Student: The target is a DUF6894 domain-containing protein from unclassified Tardiphaga: MPLFYFHLVAARATVLDEDGIRLADREKALAYARDLMDELARSVKTTGSVIVVENDDDGEMFEVPPLGPSH

The starting antibody Fv, numbered sequentially along each chain, is: VH: EVQLVESGGGLVQPGGSLRLSCEASEINIGLSLMNWVRQAPGKGLEWVSIILSSSLINYADSVKGRFTISRDNSKNTMYLQMNSLRAEDTAVYYCARTNMRTSKIFWGQGTLVTVSS VL: QSVLTQPPSVSAAPGQKVTISCSGSSSNSADRRISWYQQLPGTAPKLLIYDNNKRQSGIPDRFSGSKSGTSATLGITGLQTGDEADYYCGTGDFDNLRLVFGGGTKLTVL

The two are predicted to dock like this:
């Protein structure tokens, strides 16, 4: 299973995921990232934050935009 | 094998415009953290611009308002639109793919831009 | 981009060892990963080392990297005349969504 990293990119701050999680495919990685965004939105209001998903196999990265008022 | 091929360099007068292209093969440019980096003759490497998405774009202060980074994912191509060119913009321009976690940079071969009367 | 400081030049004889330093100036430099590039005259930069100490595929093991705190080092052993080049360190300053490079070090093999 591919190893995916979930990086938090916010204004003036980036938190890199150093551990990663093995998930079956991109669809699973997207679902995981959206659950993380939901969790962040409930616990801390983060304006302009996105999650950047990295696939370790090929170095591909894609942005998961914020949900609700924090975008 | 992964390749980044720059084109569109040439001789242009001060105040002129030029569009650089970077065509990628065996990687998806729309799923890549991409940069332009330039090197003036006899000088060091200078970061110019970065793109991952429409909301994740930045520019060096020296080019803000004059240069625009963009991409066309259907052509697997990144662009640098350069307007209001100055002699100081004379450089070899490199297309570069970067990994956020490791700082690994993969370089194209460069295209020369000369801004001169 | 003046955040990374390299010596302007270093030199040594064939077969010897050199080190090239790359020093960050901000407290955030300690957490950033350093990469190293070789630039032969008239060519594009070539990746040697990434993630502080990982060697790119195809690079001989006489090239090595290390990092301690805000300071990184490229080591080259068994110097060859073909190693004469400019060497750059670089990093991602992704808090500010940019790349930063050292000023470069000219290696002369005498």

Tutor: All the structures and binding outcomes we discuss are computed, not measured.

Student: The first step is VH Ser32Thr, at a serine that grazes target Met61. Does the antibody bind more or less avidly?

Tutor: Less avidly, the predictions suggest, and no reliable pose emerges. So slight a contact does not explain the loss. The starting design remains the incumbent.

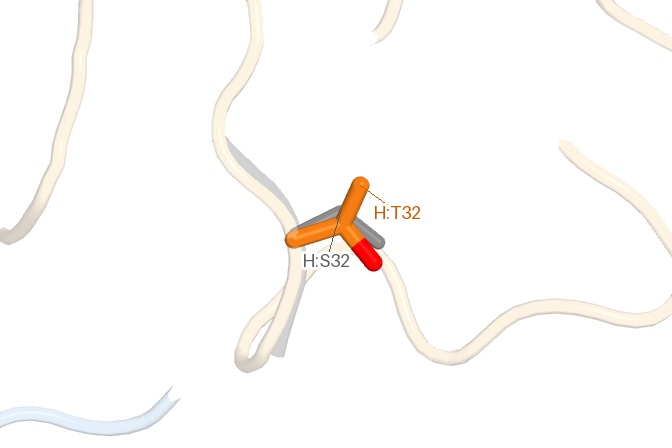
VH Ser32Thr is overlaid on the earlier pose, old side chain gray and new orange, with no target residue (blue elsewhere) near enough to draw. Here and below, any dashes link polar atoms that lie close in one sampled model; the text follows the consensus of the predictions, so the two can differ.

Student: VH Leu31 rests against target Glu60 and shares a backbone hydrogen bond with Met61. Could Leu31Ile give a tighter hold?

Tutor: No, a far looser predicted hold, with no dependable pose. Branching next to the main chain may disturb that backbone pairing. Leucine stays.

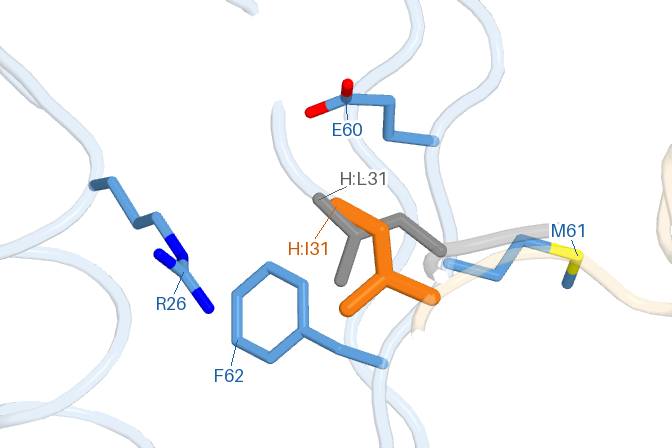
VH Leu31Ile is shown with target Arg26, Glu60, Met61 and Phe62.

Student: VH Arg101 lies against target Tyr5 and His7 and forms salt bridges with Glu54 and Asp56. What affinity change is expected for Arg101Met?

Tutor: A predicted decrease, so arginine stays. The antibody docks differently, with methionine against target Leu8, Leu36 and Ile51 and its backbone hydrogen-bonded to target Tyr32. Arginine's polar tip probably helps specify the original site.

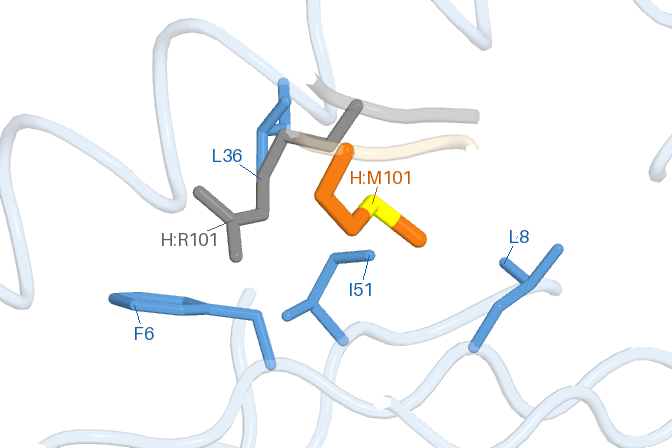
VH Arg101Met is shown with the old binder overlaid on the new pose, beside target Phe6, Leu8, Leu36 and Ile51.

Student: VH Ser53 touches and hydrogen-bonds to target Glu63. After Ser53Pro, is binding more or less avid?

Tutor: Much less avid in the model, with no trustworthy pose. Proline cannot donate a hydrogen bond and restricts the backbone, and either could matter. Serine is retained.

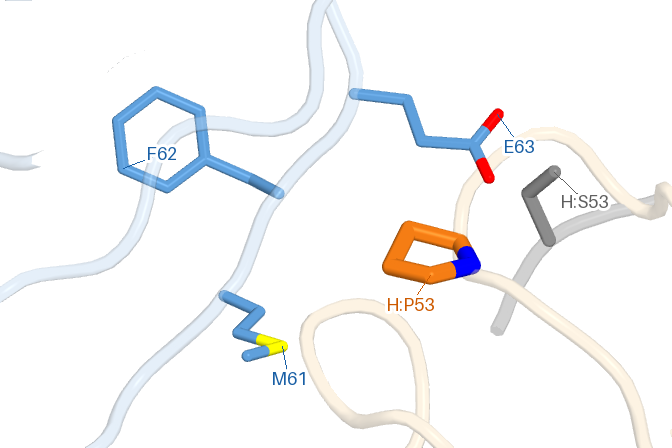
VH Ser53Pro appears beside target Met61, Phe62 and Glu63.

Student: VL Arg32 makes no consistent target contact. Could Arg32Tyr tighten the hold?

Tutor: Yes, a tighter hold is predicted, making this the incumbent. Tyrosine has no lasting contact either, but VH CDR3 changes partners. The backbones of VH Met100 and Arg101 now hydrogen-bond to target Glu54, while VH Asn99 loses its bond to that glutamate and VH Arg101 loses both salt bridges. The benefit is presumably indirect, through how that loop sits.

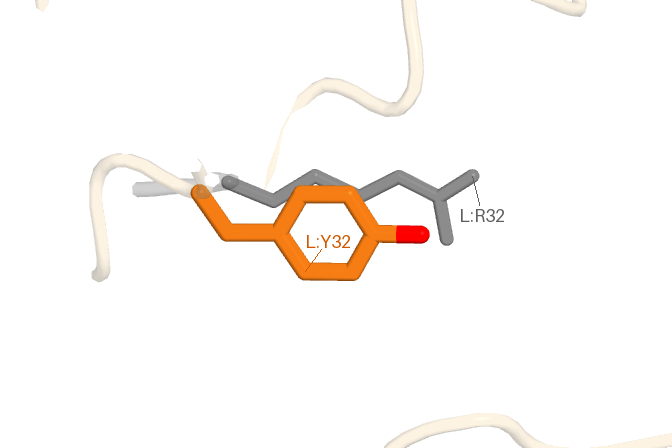
VL Arg32Tyr is shown with no target residue near enough to draw.

Student: VH Arg97 hydrogen-bonds to the backbone of target Asp58 and Gly59 and leans on Gly59. How should Arg97Lys change affinity?

Tutor: A large decrease is predicted, so the incumbent stands. Lysine only brushes those residues, and despite some added contacts elsewhere, both new backbone bonds to target Glu54 disappear. Hydrogen-bond geometry seems more important here than positive charge.

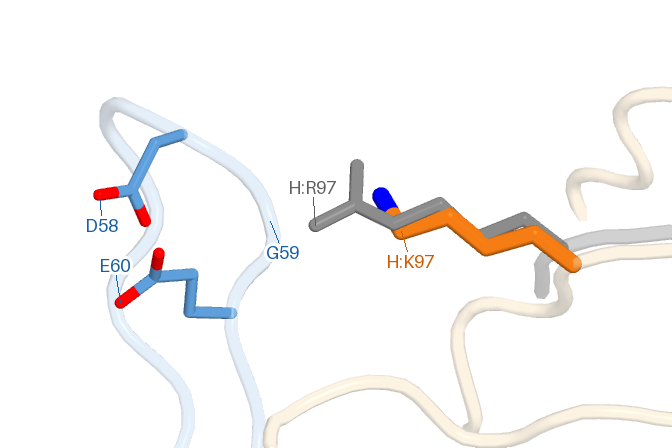
VH Arg97Lys is shown with target Asp58, Gly59 and Glu60.

Student: This step pairs VH Arg97His, at that same backbone contact, with VH Leu33Val, where leucine meets target Met61. More or less avid?

Tutor: Far less avid, by prediction, and without a convincing pose. Both shorter side chains may fail to reach their partners, though their effects cannot be separated. Neither is kept.

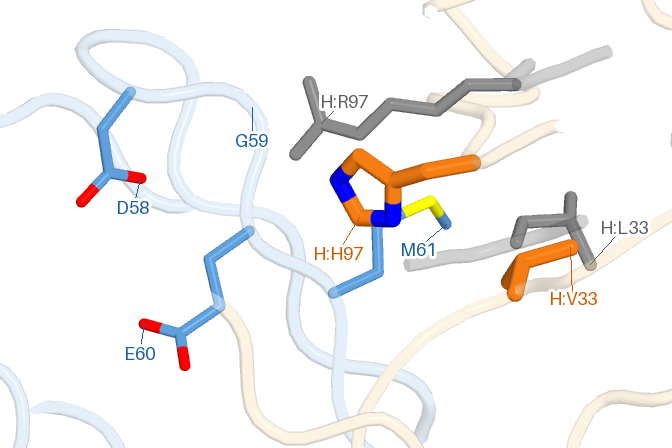
VH Arg97His and Leu33Val appear with target Asp58, Gly59, Glu60 and Met61.

Student: VH Thr98 grazes target Met61, while VL Phe94 contacts target Thr14 through packing and a backbone hydrogen bond. Could VH Thr98Arg with VL Phe94Pro tighten the hold?

Tutor: No, the modelled hold stays similar, and the incumbent remains. Arginine also just grazes target Met61, and proline skims Ala13 and Thr14. Both VL 94 and VL Asp95 lose their hydrogen bonds to target Thr14, while VH Met100 gains contact with target Val52. Gains and losses may cancel.

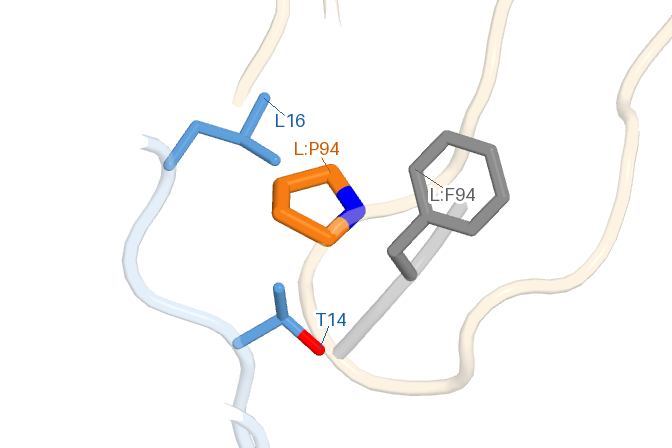
VL Phe94Pro is shown with target Thr14 and Leu16.

Student: Returning to VH Arg97 and its bonds to the target's Asp58 and Gly59 backbone, what is expected of Arg97Glu?

Tutor: A large decrease in computed affinity, with no reliable pose. Glutamate's carboxylate cannot donate those bonds and is probably repelled by this acidic stretch. Arginine stays.

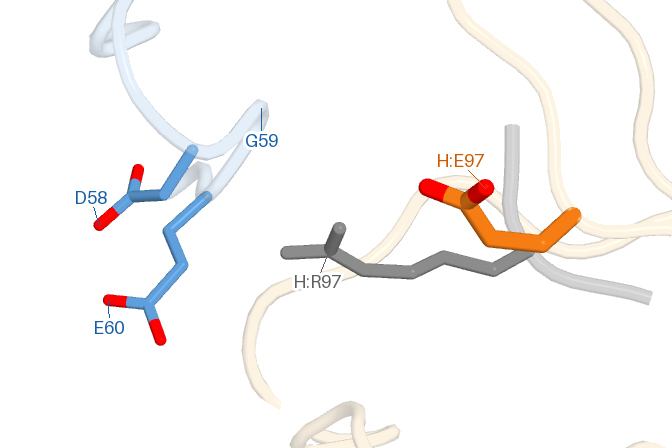
VH Arg97Glu appears beside target Asp58, Gly59 and Glu60.

Student: VH Leu56 sits against target Glu63. After Leu56Ile, does the antibody bind more or less avidly?

Tutor: Less avidly, the model suggests, so leucine stays. Isoleucine only skims target Val9, Val50, Val52 and Glu63. Other contacts shift too: VH Met100 leaves target His7, while VH Arg101 regains its salt bridge to target Glu54. Leucine's shape probably fits this surface better.

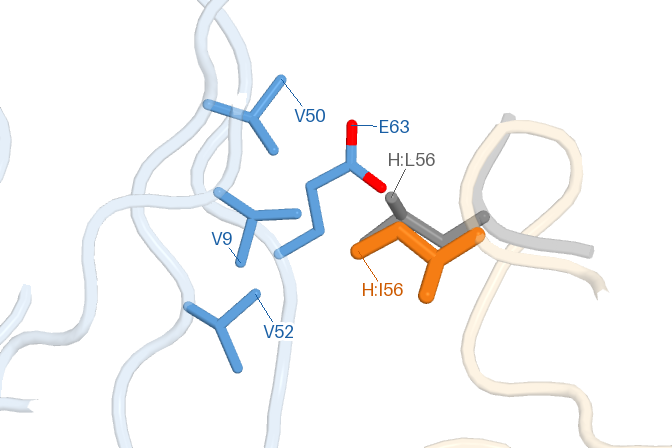
VH Leu56Ile is shown with target Val9, Val50, Val52 and Glu63.

Student: In the incumbent, VH Arg101 lies against target Tyr5 and His7, hydrogen-bonds to Tyr5, and bonds through its backbone to Glu54. Could Arg101Leu give a tighter hold?

Tutor: No, a much looser one is predicted, with no dependable pose. As with methionine, a hydrophobic side chain seems unable to replace arginine's combination of reach and polarity. The incumbent stands.

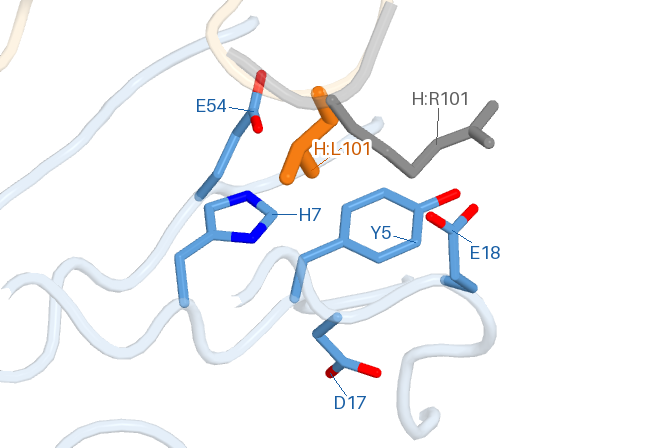
VH Arg101Leu is overlaid on the earlier pose beside target Tyr5, His7, Asp17, Glu18 and Glu54.

Student: VH Ser32 brushes target Met61, and VH Ser53 hydrogen-bonds to target Glu63. What affinity change is expected for Ser32Asn with Ser53Glu?

Tutor: A large predicted decrease, so both are dropped. Asparagine lightly touches target Gly59, Glu60 and Met61, and VH Arg97 loses its grip on target Gly59. The new glutamate presses against target Glu63. Repulsion between these acids is a plausible cause, though neither substitution is tested alone.

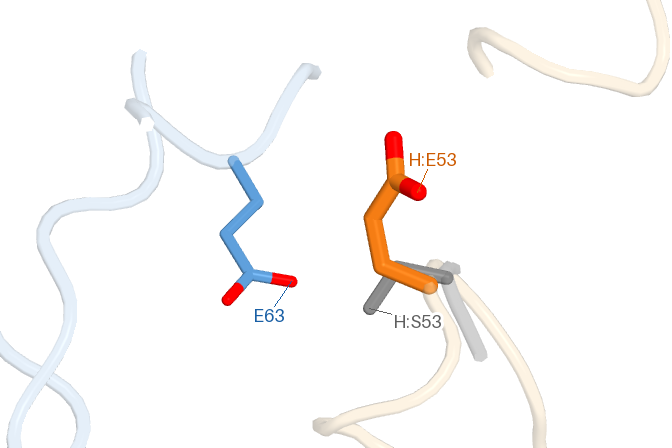
VH Ser53Glu is shown with target Glu63.

Student: VH Leu52 nestles against target Val52 and Met61. Is binding more or less avid with Leu52Thr plus VH Ser53Lys, which replaces that same partner of target Glu63?

Tutor: Far less avid in the prediction, and the pose is uncertain. Lysine might seem suited to a glutamate, but it may be too long here, or threonine may sacrifice needed hydrophobic packing. Neither carries forward.

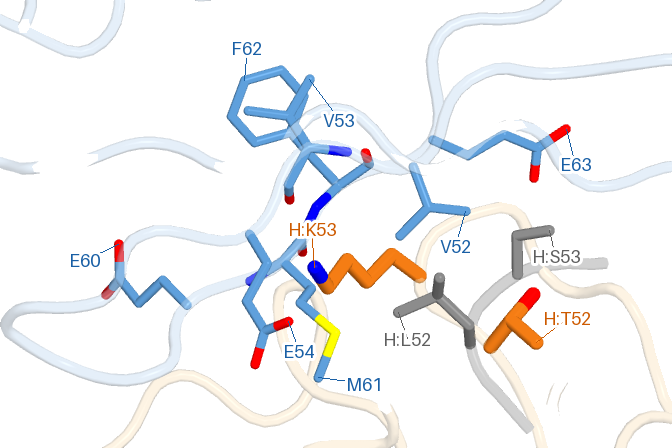
VH Leu52Thr and Ser53Lys are overlaid on the earlier pose, with target residues including Val52, Met61 and Glu63.

Student: VH Asn99 only grazes target Glu54, Gly59 and Met61, and VL Phe94 rests on target Thr14. Could VH Asn99His with VL Phe94Trp tighten the hold?

Tutor: Yes, the computed hold is tighter, and both join the incumbent. Histidine settles against target Gly59. Tryptophan keeps the packing and backbone bond with target Thr14 and also reaches Leu16, while VH Leu56 gains contact with target Val50. The larger side chains probably cover more surface, but neither can take the credit alone.

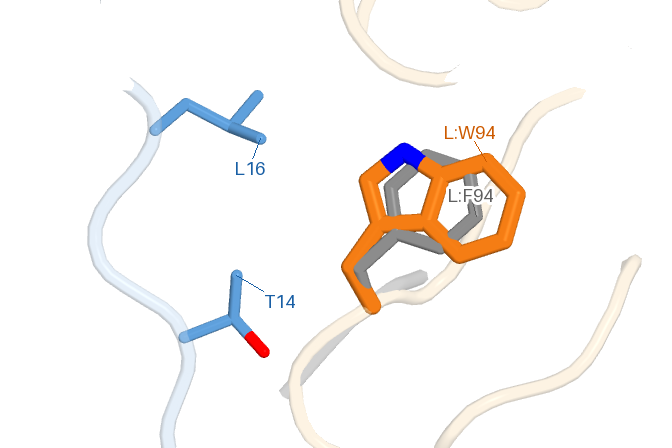
VL Phe94Trp appears with target Thr14 and Leu16.

Student: VH Thr102 has no persistent target contact. What is the expected affinity change for Thr102Arg?

Tutor: A predicted increase, making this the incumbent. Arginine hydrogen-bonds to target Tyr5 and lies against Asp56, forming a salt bridge. Its length and charge appear to recruit an available acid, outweighing the bond that VH Arg97 loses to target Gly59.

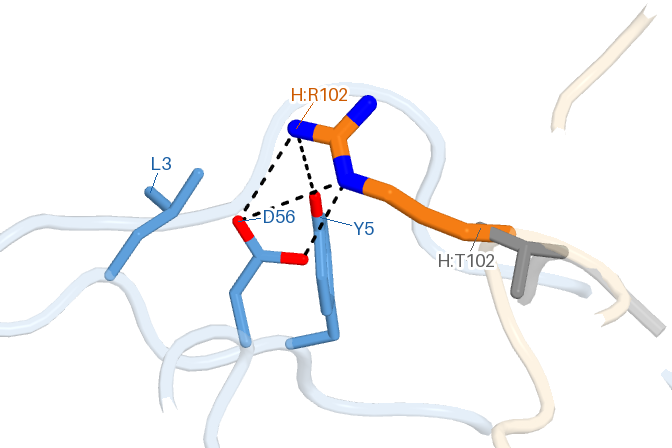
VH Thr102Arg is shown with target Leu3, Tyr5 and Asp56.

Student: VH Arg97 now bonds only to the backbone of target Asp58. After Arg97Gln, is binding more or less avid?

Tutor: Apparently neither; predicted binding looks unchanged, so arginine stays. Glutamine preserves that bond, and VH His99 gains packing and a hydrogen bond with target Asp58. In this setting at least, a well-placed donor seems sufficient without positive charge.

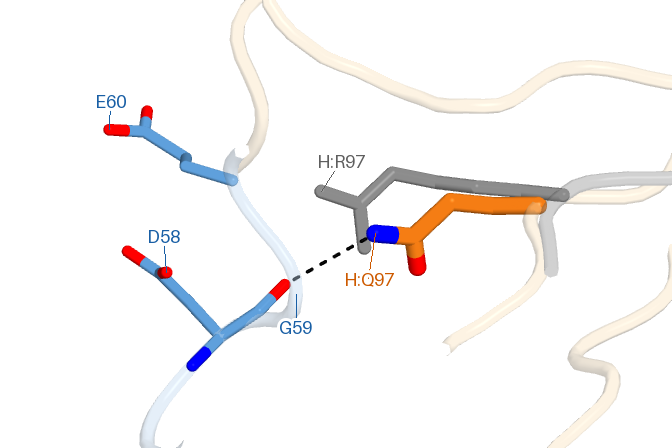
VH Arg97Gln appears with target Asp58, Gly59 and Glu60.

Student: Which design comes out best overall?

Tutor: The one carrying VH Asn99His and Thr102Arg with VL Arg32Tyr and Phe94Trp. It is predicted to bind far better than the start, with a confidently modelled interface: VH: EVQLVESGGGLVQPGGSLRLSCEASEINIGLSLMNWVRQAPGKGLEWVSIILSSSLINYADSVKGRFTISRDNSKNTMYLQMNSLRAEDTAVYYCARTHMRRSKIFWGQGTLVTVSS VL: QSVLTQPPSVSAAPGQKVTISCSGSSSNSADYRISWYQQLPGTAPKLLIYDNNKRQSGIPDRFSGSKSGTSATLGITGLQTGDEADYYCGTGDWDNLRLVFGGGTKLTVL

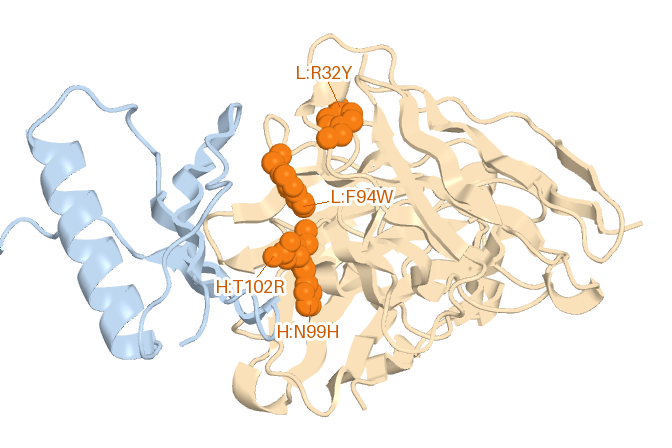
The whole final complex shows the target in pale blue, the binder in pale orange and the substituted side chains as orange spheres.

Student: What does this target want from a binder?

Tutor: The predictions favor hydrophobic packing around target Met61, with hydrogen-bond donors and positive charges facing the target's acids. VH Leu33, Leu52 and Met100 cover that methionine, VH Leu31 pairs with its backbone, and VH Leu56 meets target Val50 and Glu63. Small polar side chains at VH Ser53 and Ser55 suit target Glu63.

In VH CDR3, they favor arginine or glutamine at 97 for the target's Asp58 backbone, and arginines at 101 and 102 around target Tyr5, Glu18 and Asp56. The backbones of VH 100 and 101 bond to target Glu54, and VH His99 rests on target Gly59. In VL, Arg33 pairs with target Glu18, Trp94 and Asp95 engage target Thr14, and tyrosine at VL 32 seems to help indirectly.

They disfavor isoleucine at VH 31 or 56, threonine at VH 32, lysine or glutamate at VH 97, hydrophobic replacements at VH 101, and proline at VH 53. Long charged residues at VH 53 also look risky, though that evidence comes only from paired substitutions.